A tyrosine projects from a loop near the N-terminus of glutathione S-transferase from Arthrodermataceae, the target considered here. With a neighbouring proline, a leucine from a strand and a phenylalanine from a helix, it forms a largely nonpolar patch bordered by polar side chains. A 70-residue minibinder is modelled against this site, and each trial makes substitutions in the best design so far. All structures and effects on binding described here are computed, and none is measured.

The target sequence is: MAPRDIKPLVLYGIYPTANPVKVAIILEILNIPYELKSTDFRQCKEPEYLAINPNGRCPAIHDPNTGIYLWESGAIVEYLVDEYDKENAISFSSLHEKYHLRQWLHFQVSGQGPYIGQFSWFKWYHVEKFPSAVDRYAKETRRVMGVVDLGLKDKEWLVGGKMTYADICLVPWFFWAKRIGGDEWYAEQVSELPNFQKWWNKIIEVPKIKEFCAGIAQFDPSYVPKDVLDRLNNKTA

The starting binder is: MKFSKLSDEELEELLEKLSNMSLEEIQSYLKSAGAKTNAERYMIDYLAKMIKNGYKKNKEKSINILRDIN

The starting binder lays its third helix across the site. In the first trial, that helix receives Asn38→His and Ala39→Leu. Asn38 hydrogen-bonds to target Glu28, while Ala39 rests against target Glu211 and Phe212. The modelled interface deteriorates, and the starting design is kept. The variant cannot be placed reliably; larger side chains may crowd this end of the helix, though their effects cannot be separated.

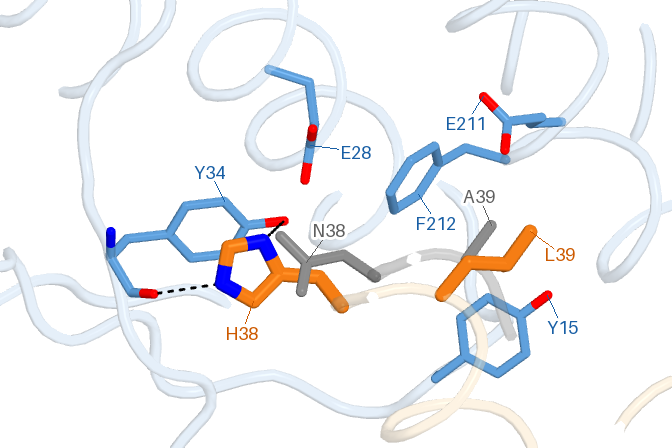
Asn38→His and Ala39→Leu beside target Glu28, Glu211 and Phe212, with old side chains in gray, new ones in orange and target residues in blue. Only one of the repeated predictions is pictured each time, with dashes for its possible hydrogen bonds; the description keeps to bonds found in a majority of the models.

The second trial pairs Met43→Trp with Ile65→Val, on the fourth helix. Met43 lies over target Gly215, and Ile65 grazes target Gln218. By the model, this variant is less likely to bind. Tryptophan spreads across target Ala214, Gly215 and Gln218, while valine remains marginal. The wider contact brings no net benefit, and the contacts do not explain the decline.

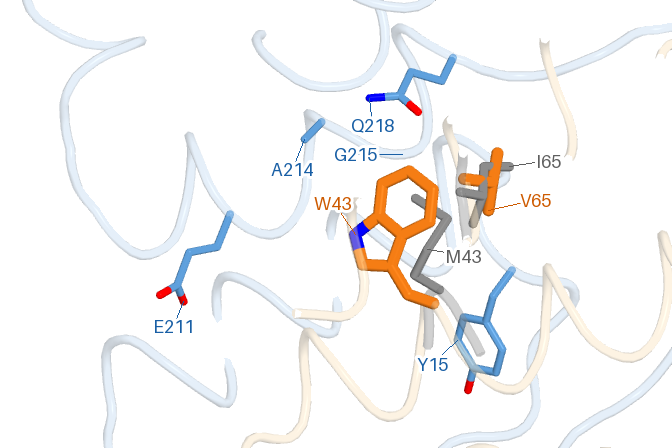
Met43→Trp and Ile65→Val with target Ala214, Gly215 and Gln218.

Ile65→Val appears again in the third trial, now with Tyr42→Glu. Unlike the peripheral isoleucine, binder Tyr42 sits among target Tyr15, Tyr34, Leu36 and Phe212, and hydrogen-bonds to Tyr34. The modelled interface deteriorates sharply, leaving no dependable arrangement of the chains. A plausible cause is the cost of burying a carboxylate in a nonpolar patch, although the glutamate is not tested alone.

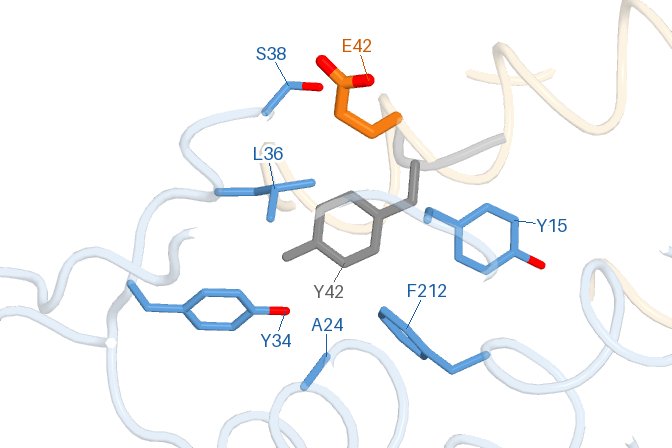
Tyr42→Glu among target Tyr15, Tyr34, Leu36 and Phe212.

The fourth trial combines Asn38→Pro and Met43→Arg, replacing the partner of target Glu28 and the side chain covering target Gly215. The model finds binding far less likely and cannot position the binder with confidence. Proline cannot reproduce the hydrogen bond, and arginine puts a charge where a nonpolar chain lay, so either could contribute.

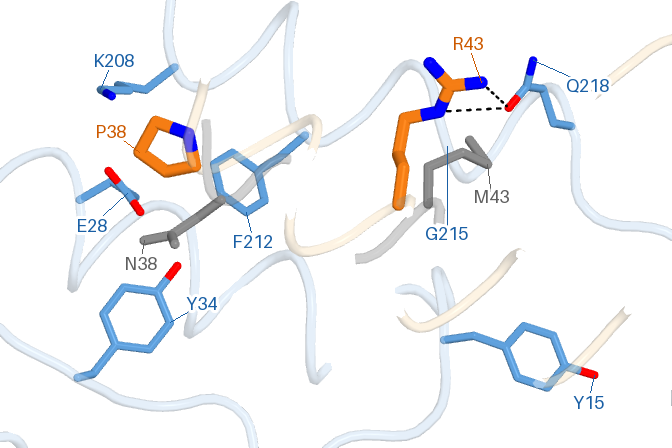
Asn38→Pro and Met43→Arg with target Glu28, Phe212 and Gly215.

In the fifth trial, Ala39→Leu accompanies Lys49→Ser. Ala39 meets target Glu211 and Phe212, whereas Lys49 leans on target Tyr223 and hydrogen-bonds to target Ser38 and the Thr39 backbone. The result is a poorer modelled interface. Leucine keeps alanine's partners, but serine loses the hydrogen bonds and only brushes Tyr223. Binder Asn38 also shifts its bond from target Glu28 to the Tyr34 backbone. The short reach of serine, the bulk of leucine or both may be responsible.

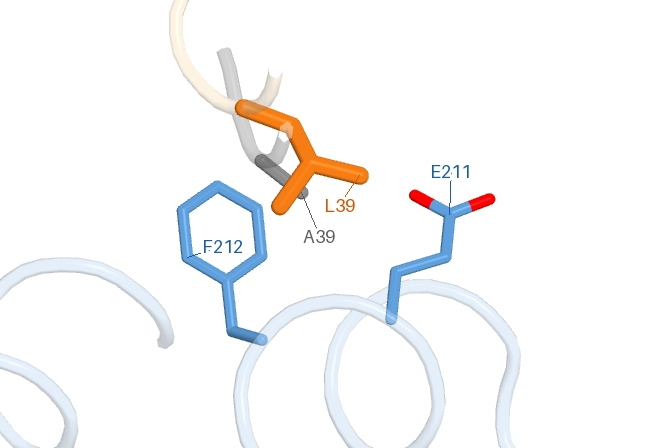
Ala39→Leu against target Glu211 and Phe212.

The sixth trial makes only Tyr42→Pro, removing the ring that contacts target Tyr15, Tyr34, Leu36 and Phe212. Binding becomes much less likely, by the model, and no trustworthy placement emerges. Proline lacks the backbone NH that a helix uses for hydrogen bonding, so it probably distorts the third helix while leaving the patch poorly filled.

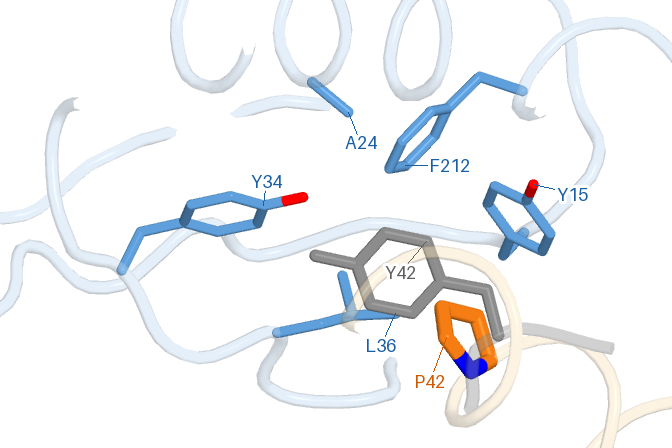
Tyr42→Pro with target Tyr15, Tyr34, Leu36 and Phe212.

Still on the starting design, the seventh trial replaces the same ring, and its hydrogen bond to target Tyr34, through Tyr42→Met. The modelled interface improves, making this the best design so far. Methionine retains target Tyr15, Leu36 and Phe212 and reaches Pro16, while binder Asn38 gives up target Glu28 and settles against Leu36. The tyrosine's hydrogen bond thus seems dispensable, and a flexible nonpolar chain may fit the patch better than a rigid ring.

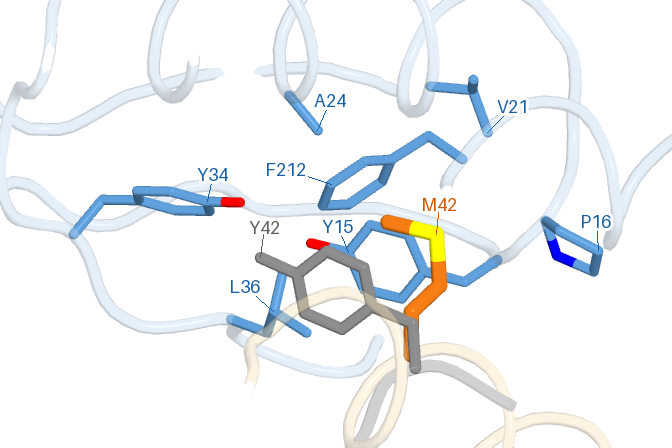
Tyr42→Met among target Tyr15, Pro16, Leu36 and Phe212.

With Met42 carried forward, the eighth trial introduces Asn58→Arg in the loop after the third helix, where asparagine hydrogen-bonds to target Asp220 and Ser222. The modelled interface holds about level, and the substitution is not kept. Arginine lies against Asp220 and bonds to the side chain and backbone of Ser222, while binder Lys61 loses contact with target Gln218. One set of polar contacts appears to replace another of similar worth.

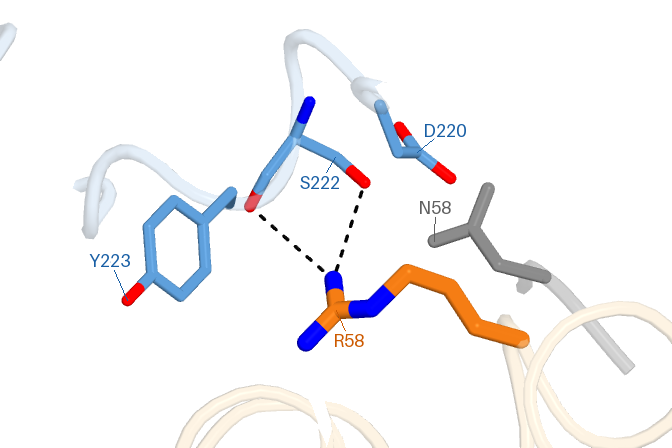
Asn58→Arg beside target Asp220, Ser222 and Tyr223.

The ninth trial makes Tyr46→Val and Lys49→Ile. Binder Tyr46 contacts target Pro16, Phe219 and Tyr223 and bonds to the Asp220 backbone; Lys49 engages target Ser38 and Tyr223. By the model, binding is about as likely as before, so neither is retained. The binder shifts, with valine against target Tyr15 and Pro16 and isoleucine just reaching Tyr15. Binder Met43 gains target Ala214 and Gln218, and binder Asn53 gains target Pro225, which may offset the losses.

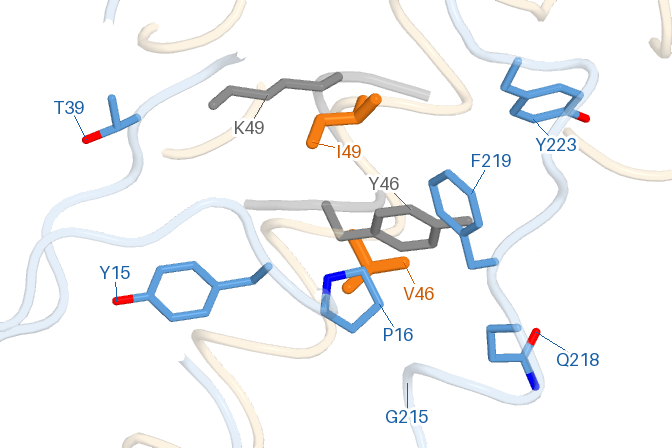
Tyr46→Val and Lys49→Ile with target Tyr15, Pro16, Phe219 and Tyr223.

Lys57→Tyr and Asn64→Thr make up the tenth trial. Lys57, in the binder's loop, has no persistent partner, and Asn64, on the fourth helix, skims target Gln218. The modelled interface is essentially unchanged, and the pair is set aside. Tyrosine finds no lasting contact and threonine stays at the fringe of Gln218, which probably explains why little happens.

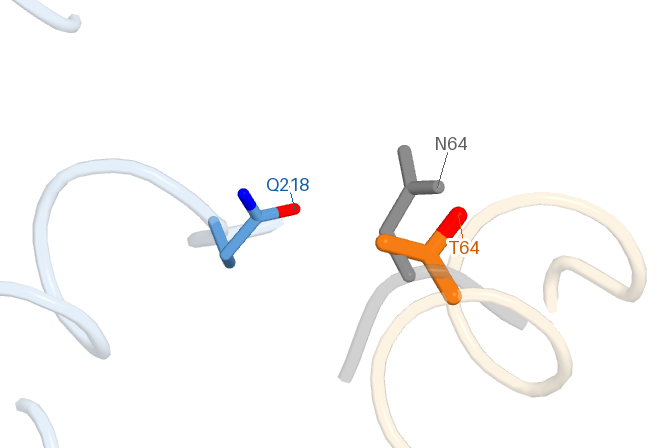
Asn64→Thr near target Gln218.

The eleventh trial introduces Asn38→Leu and Lys49→Leu. Asn38 now rests on target Tyr34 and Leu36, and Lys49 still bonds to target Ser38 beside Tyr223. The modelled interface deteriorates severely, and the binder's position becomes uncertain. Since isoleucine at 49 is tolerated alongside Val46, suspicion falls more on position 38, but this pairing cannot establish the cause.

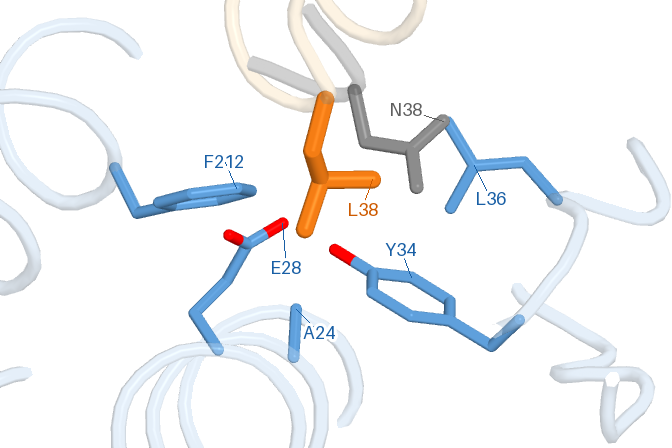
Asn38→Leu, with the variant overlaid on the earlier design's pose, near target Glu28, Tyr34, Leu36 and Phe212.

In the twelfth trial, Ala39→Met alone lengthens the side chain facing target Glu211 and Phe212. The model rates the variant less likely to bind. Methionine keeps these partners and adds target Tyr15, but its neighbours rearrange: despite some new contacts, binder Asn38, Met42 and Met43 lose target Leu36, Pro16 and Gly215, respectively. A small residue at 39 probably lets the helix seat properly, which also fits both leucine variants.

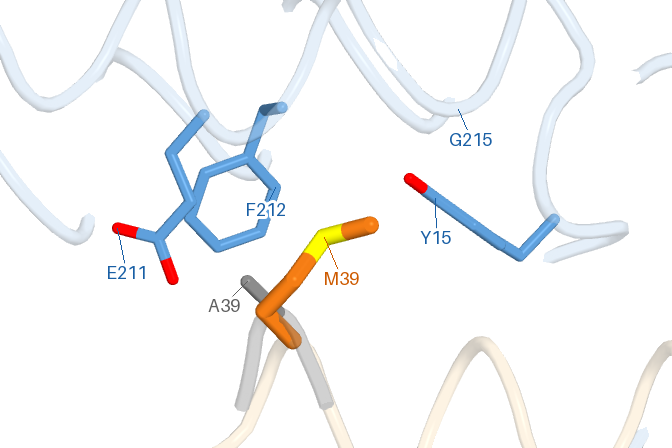
Ala39→Met with target Tyr15, Glu211 and Phe212.

The thirteenth trial combines Asn20→Lys, on the first helix, with Asp68→Leu, on the fourth. Asn20 makes no sustained contact with the target, and Asp68 only grazes target Gln218. This variant is more likely to bind, by the model, and both substitutions are carried forward. Leucine rests on target Ala214, and binder Asn64 now lies against target Gln218 and hydrogen-bonds to it, although binder Asn38 loses target Leu36. Closer engagement of the fourth helix is the likely reason, but a contribution from Lys20 cannot be excluded.

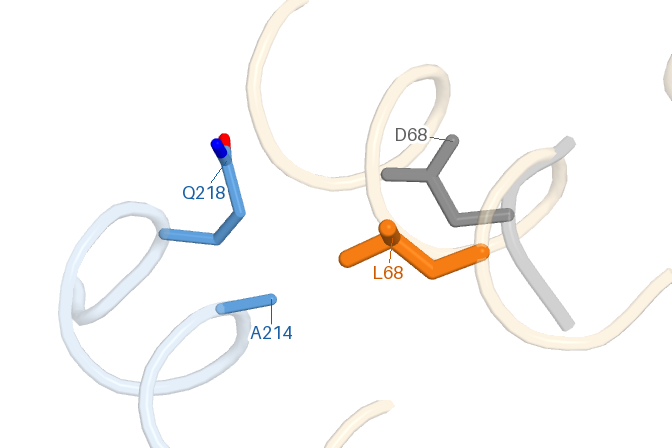
Asp68→Leu beside target Ala214 and Gln218.

The fourteenth trial makes Arg41→Leu, at the edge of target Leu36, and Leu68→Tyr, over target Ala214. The modelled interface neither improves nor deteriorates appreciably, so the best design so far stands. Leu41 remains peripheral, while Tyr68 exchanges the Ala214 contact for a hydrogen bond to the backbone of target Glu211, apparently an even trade.

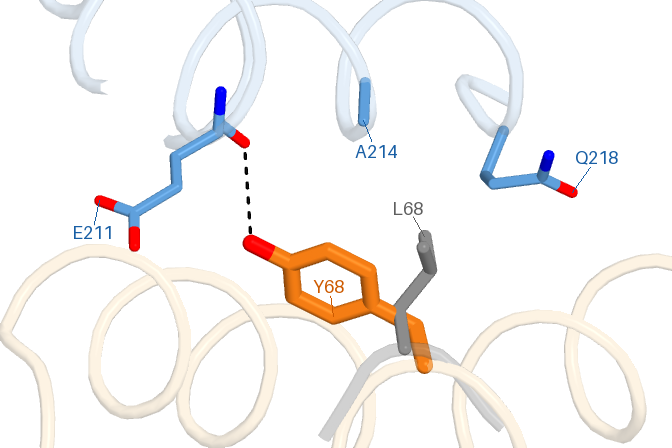
Leu68→Tyr with target Glu211, Ala214 and Gln218.

Met42→Leu and Lys49→Tyr follow in the fifteenth trial. Met42 here contacts target Tyr15, Leu36 and Phe212, and Lys49 contacts target Ser38 and Tyr223. Predicted binding stays about the same, and neither is adopted. Leucine meets target Tyr15, Pro16 and Phe212, while the new tyrosine lies against target Tyr15 and Tyr223 and bonds to the latter's backbone. Binder Met50 and Asn53 gain contact with Tyr223 as binder Tyr46 loses it. Another aliphatic chain seems acceptable at 42, at least in this combination.

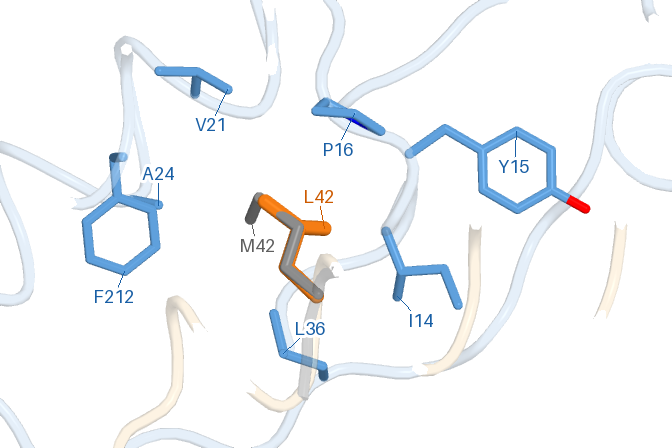
Met42→Leu among target Tyr15, Pro16, Leu36 and Phe212.

The sixteenth trial shortens the side chain on target Ala214 through Leu68→Val alone. The modelled interface deteriorates, and leucine stays. Valine makes no stable contact, binder Asn64 no longer lies against target Gln218, and binder Tyr46 loses target Tyr15. Reach appears to matter at 68, since leucine and tyrosine engage the target while the shorter valine and aspartate scarcely do. Valine's lower helix propensity may also count.

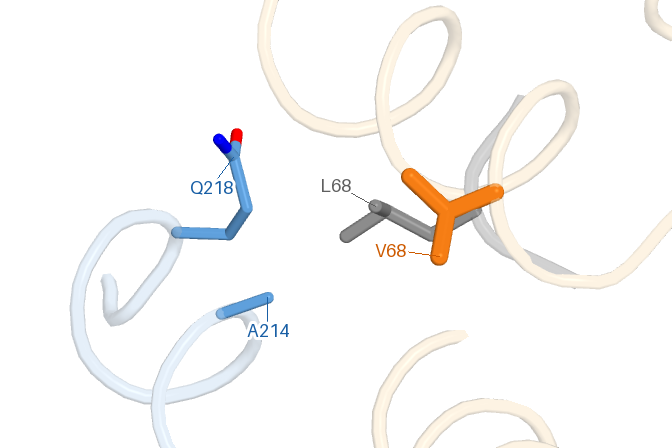
Leu68→Val near target Ala214 and Gln218.

The seventeenth trial pairs Asn53→Ser with Lys57→His. Asn53 by now only brushes target Tyr223, and Lys57 still lacks a regular partner. The modelled interface improves, and both are kept. Histidine settles against target Ser222, which the new serine lightly touches, while binder Met50 gains target Tyr223 and binder Asn38 regains target Leu36. The pair may seat the third helix and its loop more closely, though neither substitution can be credited alone.

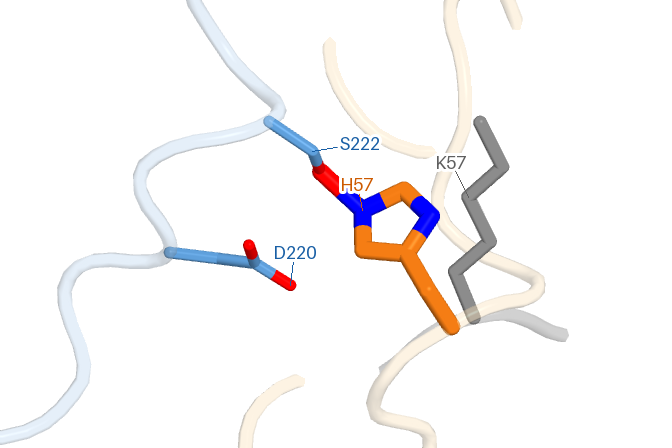
Lys57→His beside target Asp220 and Ser222.

This last variant is the best of the series. It carries Asn20→Lys, Tyr42→Met, Asn53→Ser, Lys57→His and Asp68→Leu, has a confidently predicted interface and is far more likely to bind than the starting design, by the model.

Its sequence is: MKFSKLSDEELEELLEKLSKMSLEEIQSYLKSAGAKTNAERMMIDYLAKMIKSGYKHNKEKSINILRLIN

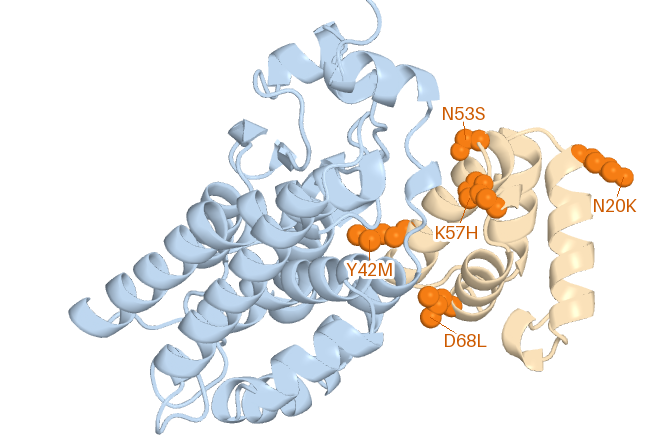
The whole final complex, with the target in pale blue, the binder in pale orange and side chains that differ from the start as orange spheres.

The predictions favor a binder whose third helix presents a flexible nonpolar side chain at position 42 to target Tyr15, Leu36 and Phe212. Methionine does better than tyrosine, and leucine appears workable alongside Tyr49. Around it, they favor asparagine at 38, a small alanine at 39 against target Glu211 and Phe212, and methionine at 43 over target Gly215. Farther along, binder Asp45 and Lys49 hydrogen-bond to target Ser38, while binder Tyr46 and Met50 cover target Tyr223. Positions 46 and 49 tolerate some paired substitutions, apparently when other contacts compensate.

At the margins, the predictions favor a side chain at 68 long enough to reach the target helix bearing Ala214, with binder Asn64 bonded to target Gln218, and the binder pair Ser53 and His57 near target Ser222. They weigh against proline at 42, added bulk at 39 and a short side chain at 68. On the less direct evidence of paired substitutions, they also disfavor a negative charge at 42, tryptophan or arginine at 43, serine at 49, and histidine, proline or leucine in place of Asn38.